The target is a rhodanese domain-containing protein from Verrucomicrobiota.

Target sequence: MLLSILGMGGTWLVHPNLPPWNPMTLEEDEIDLEGALALENILWLDARGESAYLEDHIPGALLLNEDNWDEHFEAFIQVWDGLSALVVYCDSRTCAASKSVADHLKEDLGIEEIFVLKGGWQTWLKKVK

Starting minibinder sequence: SMSPHARKKLMLHALILYMRGHFVKHSKDEEKAAKIVARLEEIDAINAMPDVSDEDKQKLLDQLKELVKDDPDAQKIYDRIVKLFQ

Modelled complex:
Amino acid sequence: MLLSILGMGGTWLVHPNLPPWNPMTLEEDEIDLEGALALENILWLDARGESAYLEDHIPGALLLNEDNWDEHFEAFIQVWDGLSALVVYCDSRTCAASKSVADHLKEDLGIEEIFVLKGGWQTWLKKVK
Amino acid sequence: SMSPHARKKLMLHALILYMRGHFVKHSKDEEKAAKIVARLEEIDAINAMPDVSDEDKQKLLDQLKELVKDDPDAQKIYDRIVKLFQ
Repeated sequence: MLLSILGMGGTWLVHPNLPPWNPMTLEEDEIDLEGALALENILWLDARGESAYLEDHIPGALLLNEDNWDEHFEAFIQVWDGLSALVVYCDSRTCAASKSVADHLKEDLGIEEIFVLKGGWQTWLKKVK
Repeated sequence: SMSPHARKKLMLHALILYMRGHFVKHSKDEEKAAKIVARLEEIDAINAMPDVSDEDKQKLLDQLKELVKDDPDAQKIYDRIVKLFQ
């Protein structure tokens, strides 16, 4: 059933009229770690709590969470070069904070190209040990 | 902590950076991209100044509008710049 849907006339990439969605597929603004690392330049945005960020974070990541949005956003804008891709992450696949932060950032910047790292911090840890 | 005026200036600066990055990454016409970047730098400089006439602002915006008219993604960024710049 799923194999026939994937292999048949509808194209997955153009949002075909397929009945079931696969929860393992990327959401519209999600990017997996392999895809993110293929980008030329990334500015990582850490949507976790300050304690988690201070303990460990993706190298070069900036803290950007809803607890202190104005302060974090100001710091982010002072660093961002306009060229680096913006990839937001939080703790894990089930953490909604990264989607919330990405949506807030899209609204404040008025742009749509902001990614969320699939699997969050836990995926990073598995890749880099 | 940040005044509404200061936030507006930062948001405008960020949009200018984003449009510049867009053309640096995607432009097929280096001469046109250079003109767009130069215009964006002028708008950014005016954004840092307190006393610029509405006529001078509009002139720069009109020039930028013409340069980006064939790029739908840049037009979206332009519309946002206009709202913040006034």

All structures and binding changes described here are computational predictions, not measurements.

## Design 1: L10N and K25I

Evaluate the binder replacements L10N and K25I: is the predicted binder better, worse or equivalent?

Result: A worse binder is predicted. In the starting design, binder L10 rests against target E74 and I77, while binder K25 lies against target L83 and hydrogen-bonds to its backbone. The variant has no reliable pose. Asparagine offers less nonpolar surface and isoleucine's side chain cannot hydrogen-bond, so either could be responsible. The starting design remains the parent, the best so far and the basis for the next replacements.

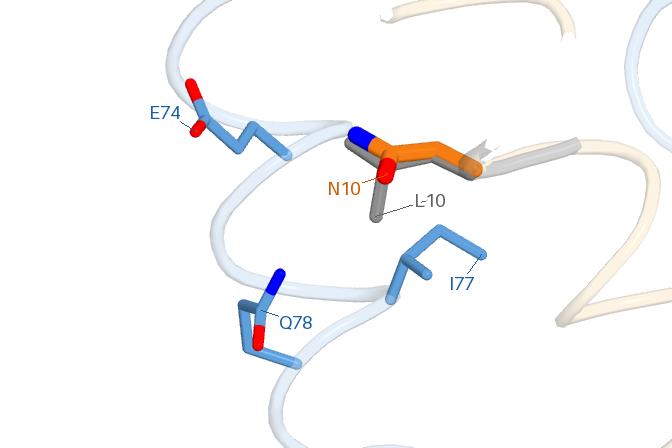
L10N overlaid on the parent's pose, with the old side chain gray, the new one orange, and target E74, I77 and Q78 blue. Each close-up shows one of several predicted models, with close polar atoms joined by dashes; the text counts only contacts that most of the models share.

## Design 2: A14R and R80M

Would A14R with R80M strengthen how the binder grips the target?

Result: No, the predicted grip weakens, and the parent stays. Binder A14 sits against target I77, and binder R80 touches target G110 and hydrogen-bonds to the backbone of E107. The variant cannot be placed with confidence. Arginine may be too long and polar beside target I77, and methionine cannot supply the hydrogen bond.

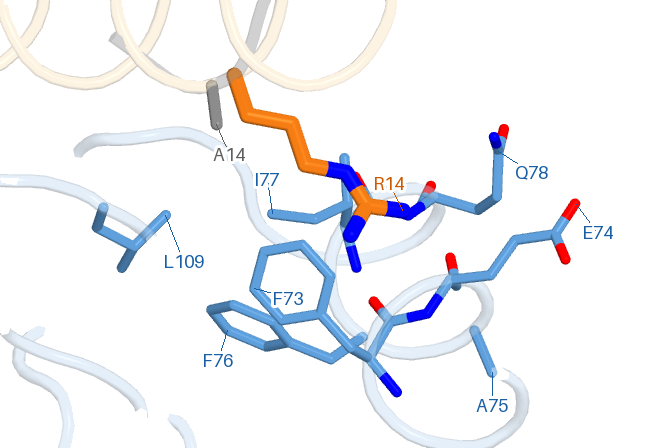
A14R on the parent's pose, with target residues including F73, I77 and L109.

## Design 3: M11H and L17S

For binding to the target, is the M11H and L17S variant an upgrade or a downgrade?

Result: A predicted downgrade, so it is dropped. Binder M11 leans on target D108, while binder L17 only grazes target W80, D81 and G82. The new contacts are uncertain, but both replacements make the binder's first helix more polar, perhaps reducing the benefit of burying it.

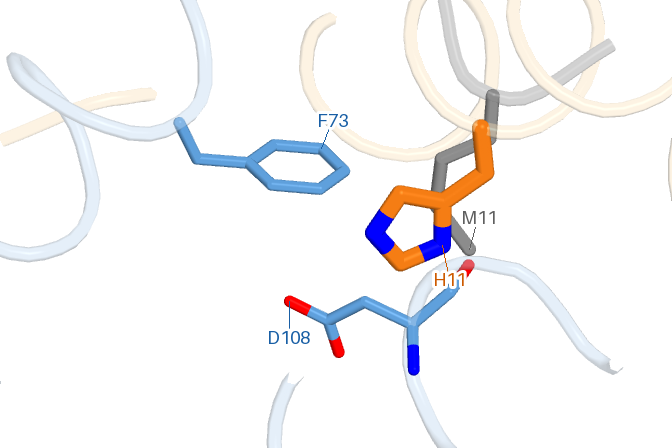
M11H with target F73 and D108.

## Design 4: L10K and L15F

How would you characterise the effect of L10K and L15F on binding?

Result: Unfavourable: predicted binding suffers, and neither is kept. Binder L10 covers target E74 and I77, and binder L15 meets target L109. No dependable pose emerges for the variant. Lysine could pair with a glutamate, but here it may bring charge too near target I77, and the larger phenylalanine may fit poorly.

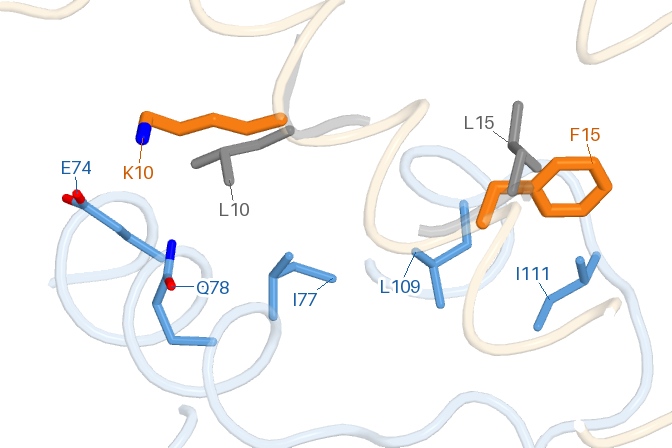
L10K and L15F on the parent's pose, with target E74, I77, Q78, L109 and I111.

## Design 5: A14L and E30P

Is complex formation with the target favoured or disfavoured by A14L and E30P?

Result: Strongly favoured in the prediction, and this design becomes the parent. Where binder A14 reaches only target I77, L14 also meets W80 and D81. Binder position 30, in the second helix, has no lasting target contact as either residue. Leucine plausibly fills space that alanine leaves empty, though an indirect contribution from proline cannot be excluded.

The pose also shifts. Binder M2 gains a backbone hydrogen bond to target E74, and binder M2 and L10 reach target Q78. The salt bridge from binder R7 to target D70 goes, as does the packing of binder L10 and M11 on target E74 and D108, respectively.

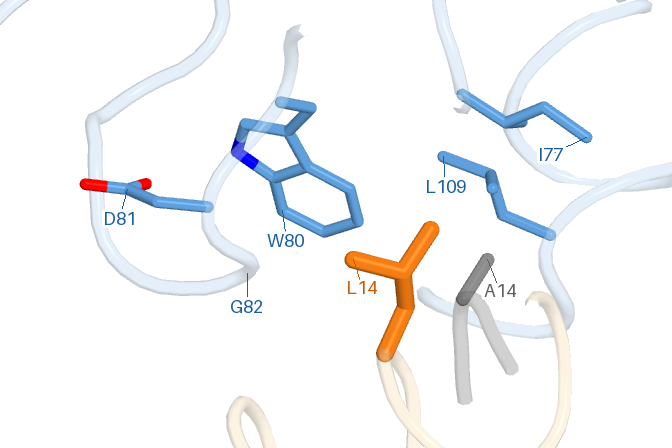
A14L with target I77, W80, D81, G82 and L109.

## Design 6: L14A and K76E

Briefly: what do L14A and K76E do to binding?

Result: They greatly impair predicted binding, and the parent stands. Alanine removes the bulk with which binder L14 spans target I77, W80 and D81, and the pose becomes uncertain. Since binder P30 is still present, this supports a role for the leucine. However, binder K76 brushes target E112, so a glutamate there could add repulsion.

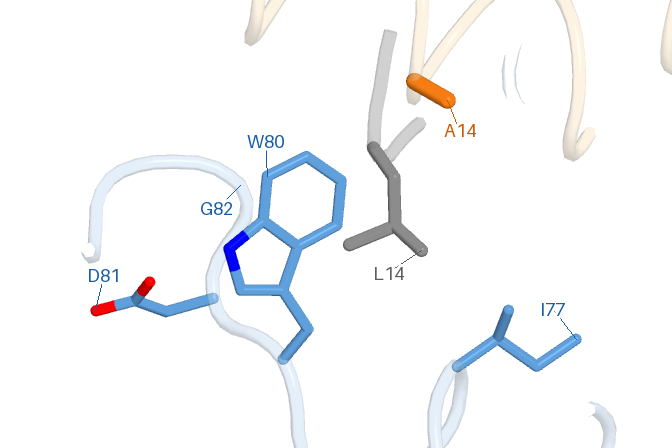
L14A on the parent's pose, with target I77, W80, D81 and G82.

## Design 7: R7K and Y18N

Evaluate R7K with Y18N: better binder, worse binder, or equivalent?

Result: A far worse binder is predicted, and it is set aside. Binder R7 only skims target E74 and I77, whereas binder Y18 nestles against target W80 and I111. The variant has no trustworthy placement. Lysine preserves the charge at position 7, making the small, polar asparagine beside hydrophobic residues the likelier cause.

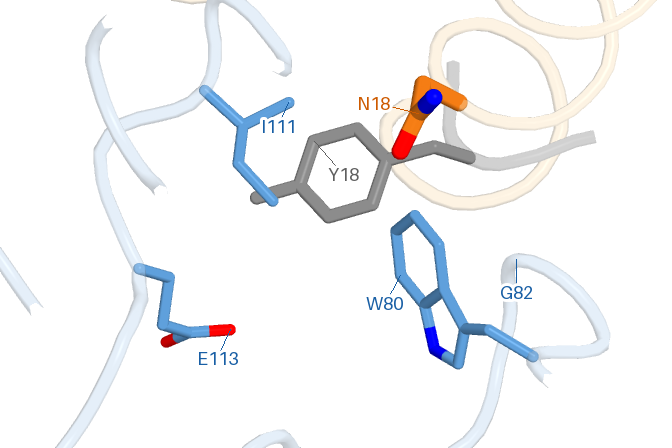
Y18N on the parent's pose, with target W80, G82, I111 and E113.

## Design 8: M2G and Y18F

Would M2G and Y18F strengthen the binder's grip?

Result: No, the modelled grip is much weaker, so both are discarded. Binder M2 lies against target E74 and Q78, with a backbone hydrogen bond to E74, and binder Y18 meets target W80 and I111. The new pose is unresolved. Glycine removes a side chain and may loosen the binder's loop, while phenylalanine loses only a hydroxyl, but their effects cannot be separated.

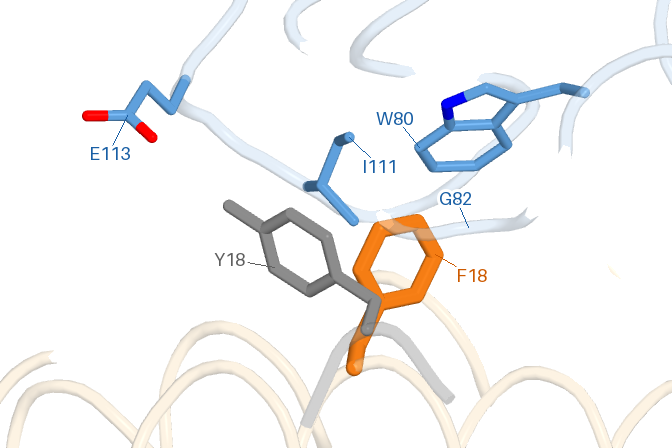
Y18F on the parent's pose, with target W80, G82, I111 and E113.

## Design 9: L10F and L14Y

Is the L10F and L14Y variant an upgrade or a downgrade for binding?

Result: A large predicted downgrade, so both leucines stay. Binder L10 contacts target I77 and Q78, and binder L14 contacts target I77, W80 and D81. With aromatic residues on these neighbouring helical turns, no convincing pose is found. The rigid rings may fit around target I77 less well than branched side chains do.

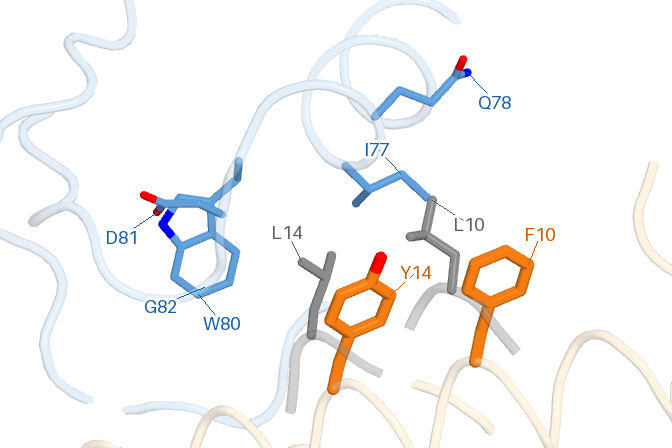
L10F and L14Y on the parent's pose, with target I77, Q78, W80, D81 and G82.

## Design 10: Y18L and N47L

How would you characterise the effect of Y18L and N47L on binding?

Result: Very favourable: predicted binding improves greatly, giving a new parent. Binder position 18 keeps its contact with target W80 but trades I111 for L109. Binder position 47, in the second helix, has no consistent target contact before or after.

As the pose shifts, binder L10 regains target E74, binder L14 reaches target L109, and binder L17 settles against target D81. Binder M2 gives up its hydrogen bond to target E74 and its contact with Q78. The smaller, still hydrophobic leucine at 18 may let the helix seat better, although N47L could also help through the binder's fold.

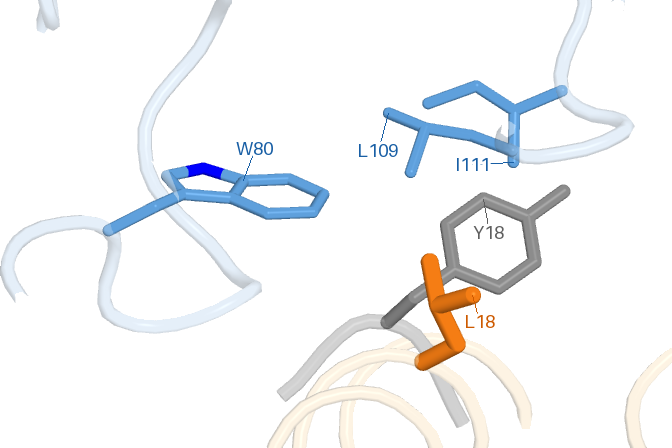
Y18L, with the old binder laid onto the new pose, beside target W80, L109 and I111.

## Design 11: L15I and G21R

Is complex formation favoured or disfavoured by L15I and G21R?

Result: Favoured in the prediction, and both pass into the next parent. Binder position 15 now has no steady hold on the target as either residue. Binder G21 scarcely reaches target G82 and L83, whereas R21 hydrogen-bonds to the G82 backbone, lies along L83 and I111, and forms a salt bridge with E113. Binder K25 also pairs with target E113 and stops packing against L83.

Arginine is the likelier contributor, since its long stem suits the nonpolar residues and its charged tip suits the backbone and the nearby glutamate.

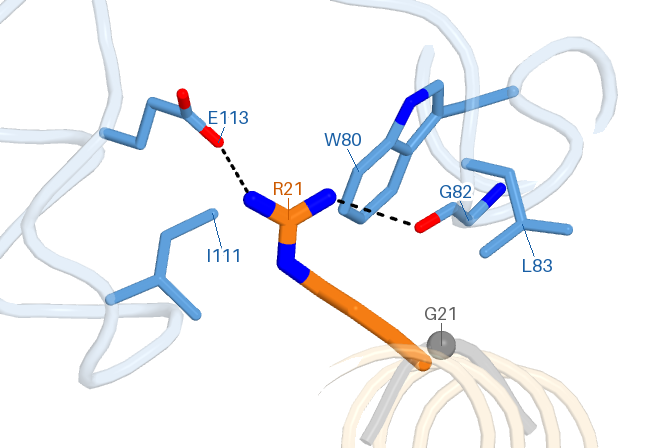
G21R with target W80, G82, L83, I111 and E113.

## Design 12: R20L and V24A

Briefly: how do R20L and V24A affect binding?

Result: They impair predicted binding and are not kept. Binder R20 hydrogen-bonds to the backbone of target D81 and joins binder V24 against target L83. In the variant, binder L20 loses regular contact and A24 hardly reaches target L83, which probably loosens the hold on this loop.

The pose shifts, bringing binder R21 against target W80 and taking binder L84 off target F73. Binder R80 leaves target E107 and G110 for hydrogen bonds to the D108 and L109 backbones.

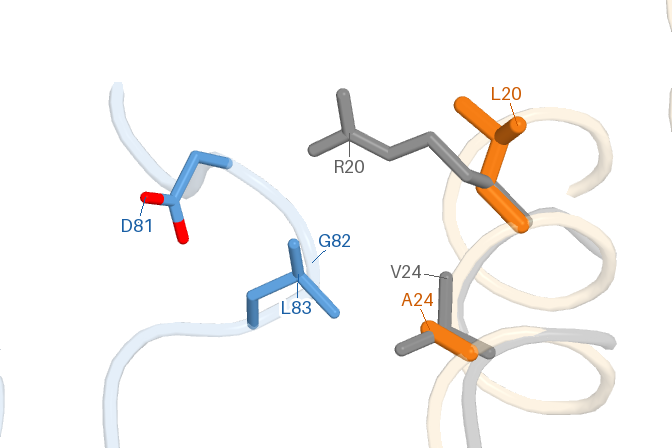
R20L and V24A with target D81, G82 and L83.

## Design 13: H13Y and L84K

Evaluate H13Y with L84K: better binder, worse binder, or equivalent?

Result: A worse binder is predicted, leaving the parent unchanged. Binder H13 rests on target I77, which tyrosine only brushes. Binder L84 contacts target F73 and D108; lysine keeps D108 and adds a salt bridge to it, but loses F73.

Elsewhere, binder L17 gains target I77, while binder R7 loses its salt bridge to target E74, and binder L10 and L14 lose target Q78 and L109, respectively. The new charge pair apparently does not repay these losses.

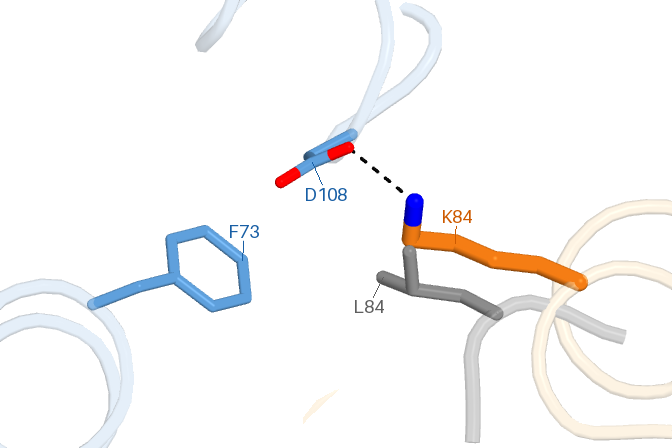
L84K with target F73 and D108.

## Design 14: L14F and R80G

Would L14F with R80G tighten the binder's grip on the target?

Result: No, the predicted grip weakens sharply, and the parent is retained. Binder F14 touches the same target residues as L14: F73, I77 and L109. Glycine loses binder R80's hydrogen bond to the target E107 backbone and its contact with G110. Binder L84 also leaves target F73 and D108, and binder H13 leaves target I77. Glycine may unsettle the fourth helix, or the bulkier ring may hold its neighbours off the target.

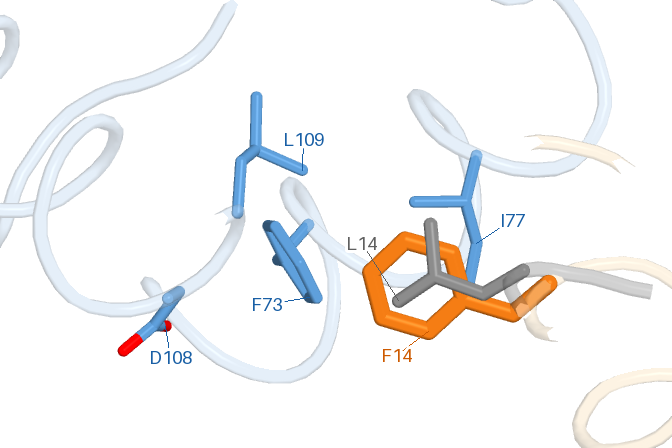
L14F with target F73, I77, D108 and L109.

## Design 15: L17H and R21N

For binding, is the L17H and R21N variant an upgrade or a downgrade?

Result: A steep predicted downgrade, so it goes no further. Binder L17 sits on target W80 and D81, and binder R21 engages target G82, L83, I111 and E113. The variant's placement is unreliable. Asparagine lacks arginine's reach and charge, and histidine is more polar than leucine, so both sites may suffer.

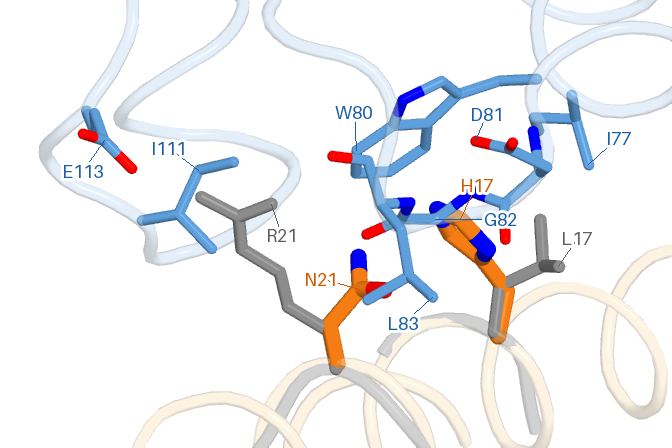
L17H and R21N on the parent's pose, with target residues including W80, D81, G82, L83, I111 and E113.

## Design 16: L14Y and L17E

Do L14Y and L17E favour or disfavour complex formation?

Result: It is strongly disfavoured in the prediction, and the parent stays. The binder adopts a different pose. Binder Y14 keeps leucine's contacts with target F73 and I77 but loses L109, instead touching and hydrogen-bonding to E74. Binder E17 loses leucine's hold on target W80 and D81. Repulsion from target D81 and tyrosine's bulk are both plausible causes, and the new hydrogen bond does not rescue the design.

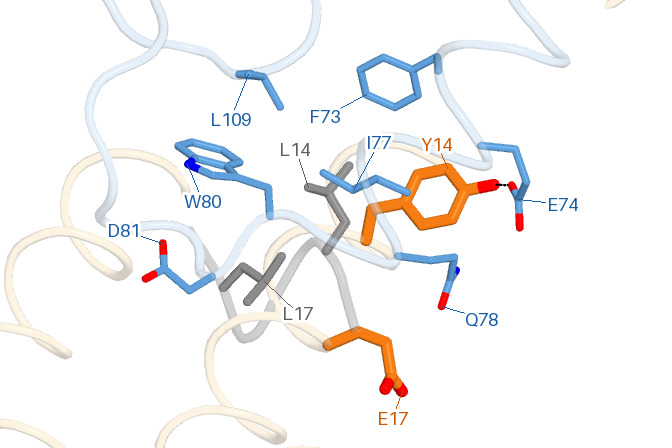
L14Y and L17E with target F73, E74, I77, Q78, W80, D81 and L109.

## Design 17: K25E and L84I

How would you characterise the effect of K25E and L84I on binding?

Result: Very unfavourable: predicted binding suffers badly, and neither is adopted. Binder K25 forms a salt bridge with target E113, and binder L84 fits against target F73 and D108. The variant's contacts cannot be read with confidence. Reversing the charge probably turns attraction into repulsion, and isoleucine, branching nearer the backbone, may not reproduce leucine's fit.

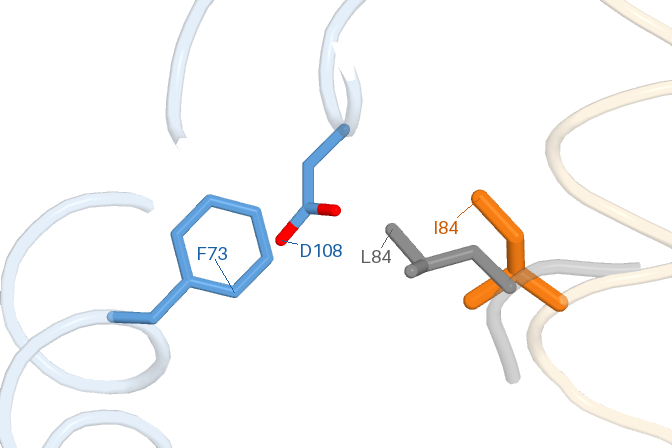
L84I on the parent's pose, with target F73 and D108.

## Design 18: R20W and V24I

Briefly: what do R20W and V24I mean for binding?

Result: They severely impair predicted binding, and the parent holds. Binder W20 touches target I5, giving up arginine's hydrogen bond to the D81 backbone and its contact with L83. Binder I24 meets target L83 as valine does. Binder R21 moves from target L83 and I111 to W80, and binder R80 switches its backbone partner from target E107 to D108. Lost anchoring at position 20 seems the likelier cause, though V24I may contribute.

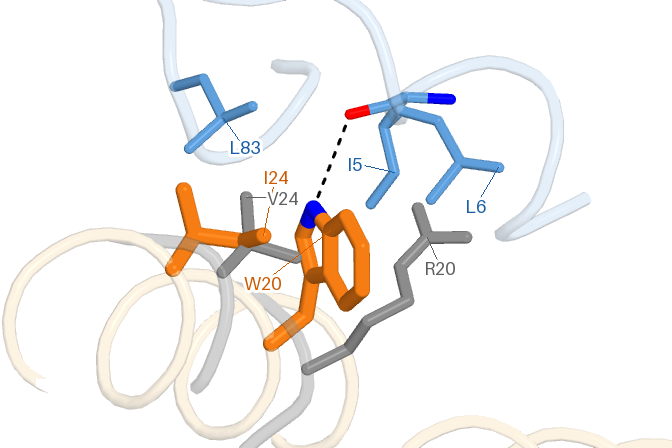
R20W and V24I, with the old binder laid onto the new pose, beside target I5, L6 and L83.

## What this target wants from a binder

The best overall is design 11, which carries A14L, E30P, Y18L, N47L, L15I and G21R. It is predicted to bind far better than the starting design, and its interface is modelled with confidence.

Final sequence: SMSPHARKKLMLHLIILLMRRHFVKHSKDPEKAAKIVARLEEIDAILAMPDVSDEDKQKLLDQLKELVKDDPDAQKIYDRIVKLFQ

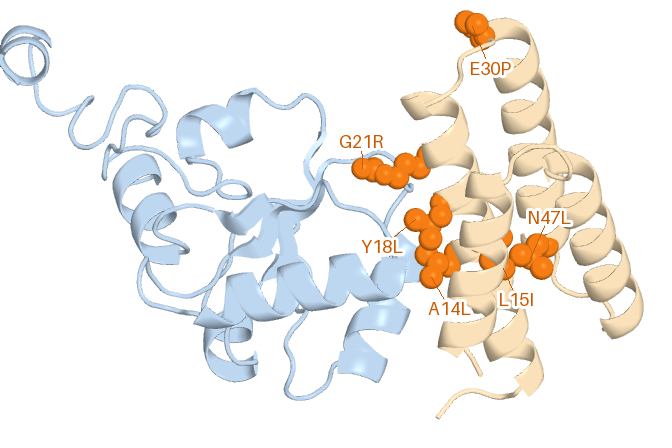
The final complex, with the target pale blue, the binder pale orange, and side chains that differ from the start as orange spheres.

The predictions favour a row of leucines at binder positions 10, 14, 17 and 18, facing a hydrophobic patch formed by target F73, I77, W80 and L109. At one edge, binder H13 touches target I77, while binder M2 and R7 meet target E74 through packing and a salt bridge, respectively.

Further along the first helix, they favour long, positively charged side chains. Binder R20 and R21 hydrogen-bond to the backbone of target D81 and G82, binder R21 and K25 pair with target E113, and the nonpolar binder V24 covers target L83. On the fourth helix, they favour arginine at 80 for the target E107 backbone and leucine at 84 for target F73 and D108.

Because the replacements come in pairs, each single-position preference is an inference. With that limit, the predictions argue against polar or charged residues in the leucine row, alanine at 14, and aromatic rings at 10, 14 or 18. They also argue against an acid facing target E113 and against removing the arginines that reach the target's backbone.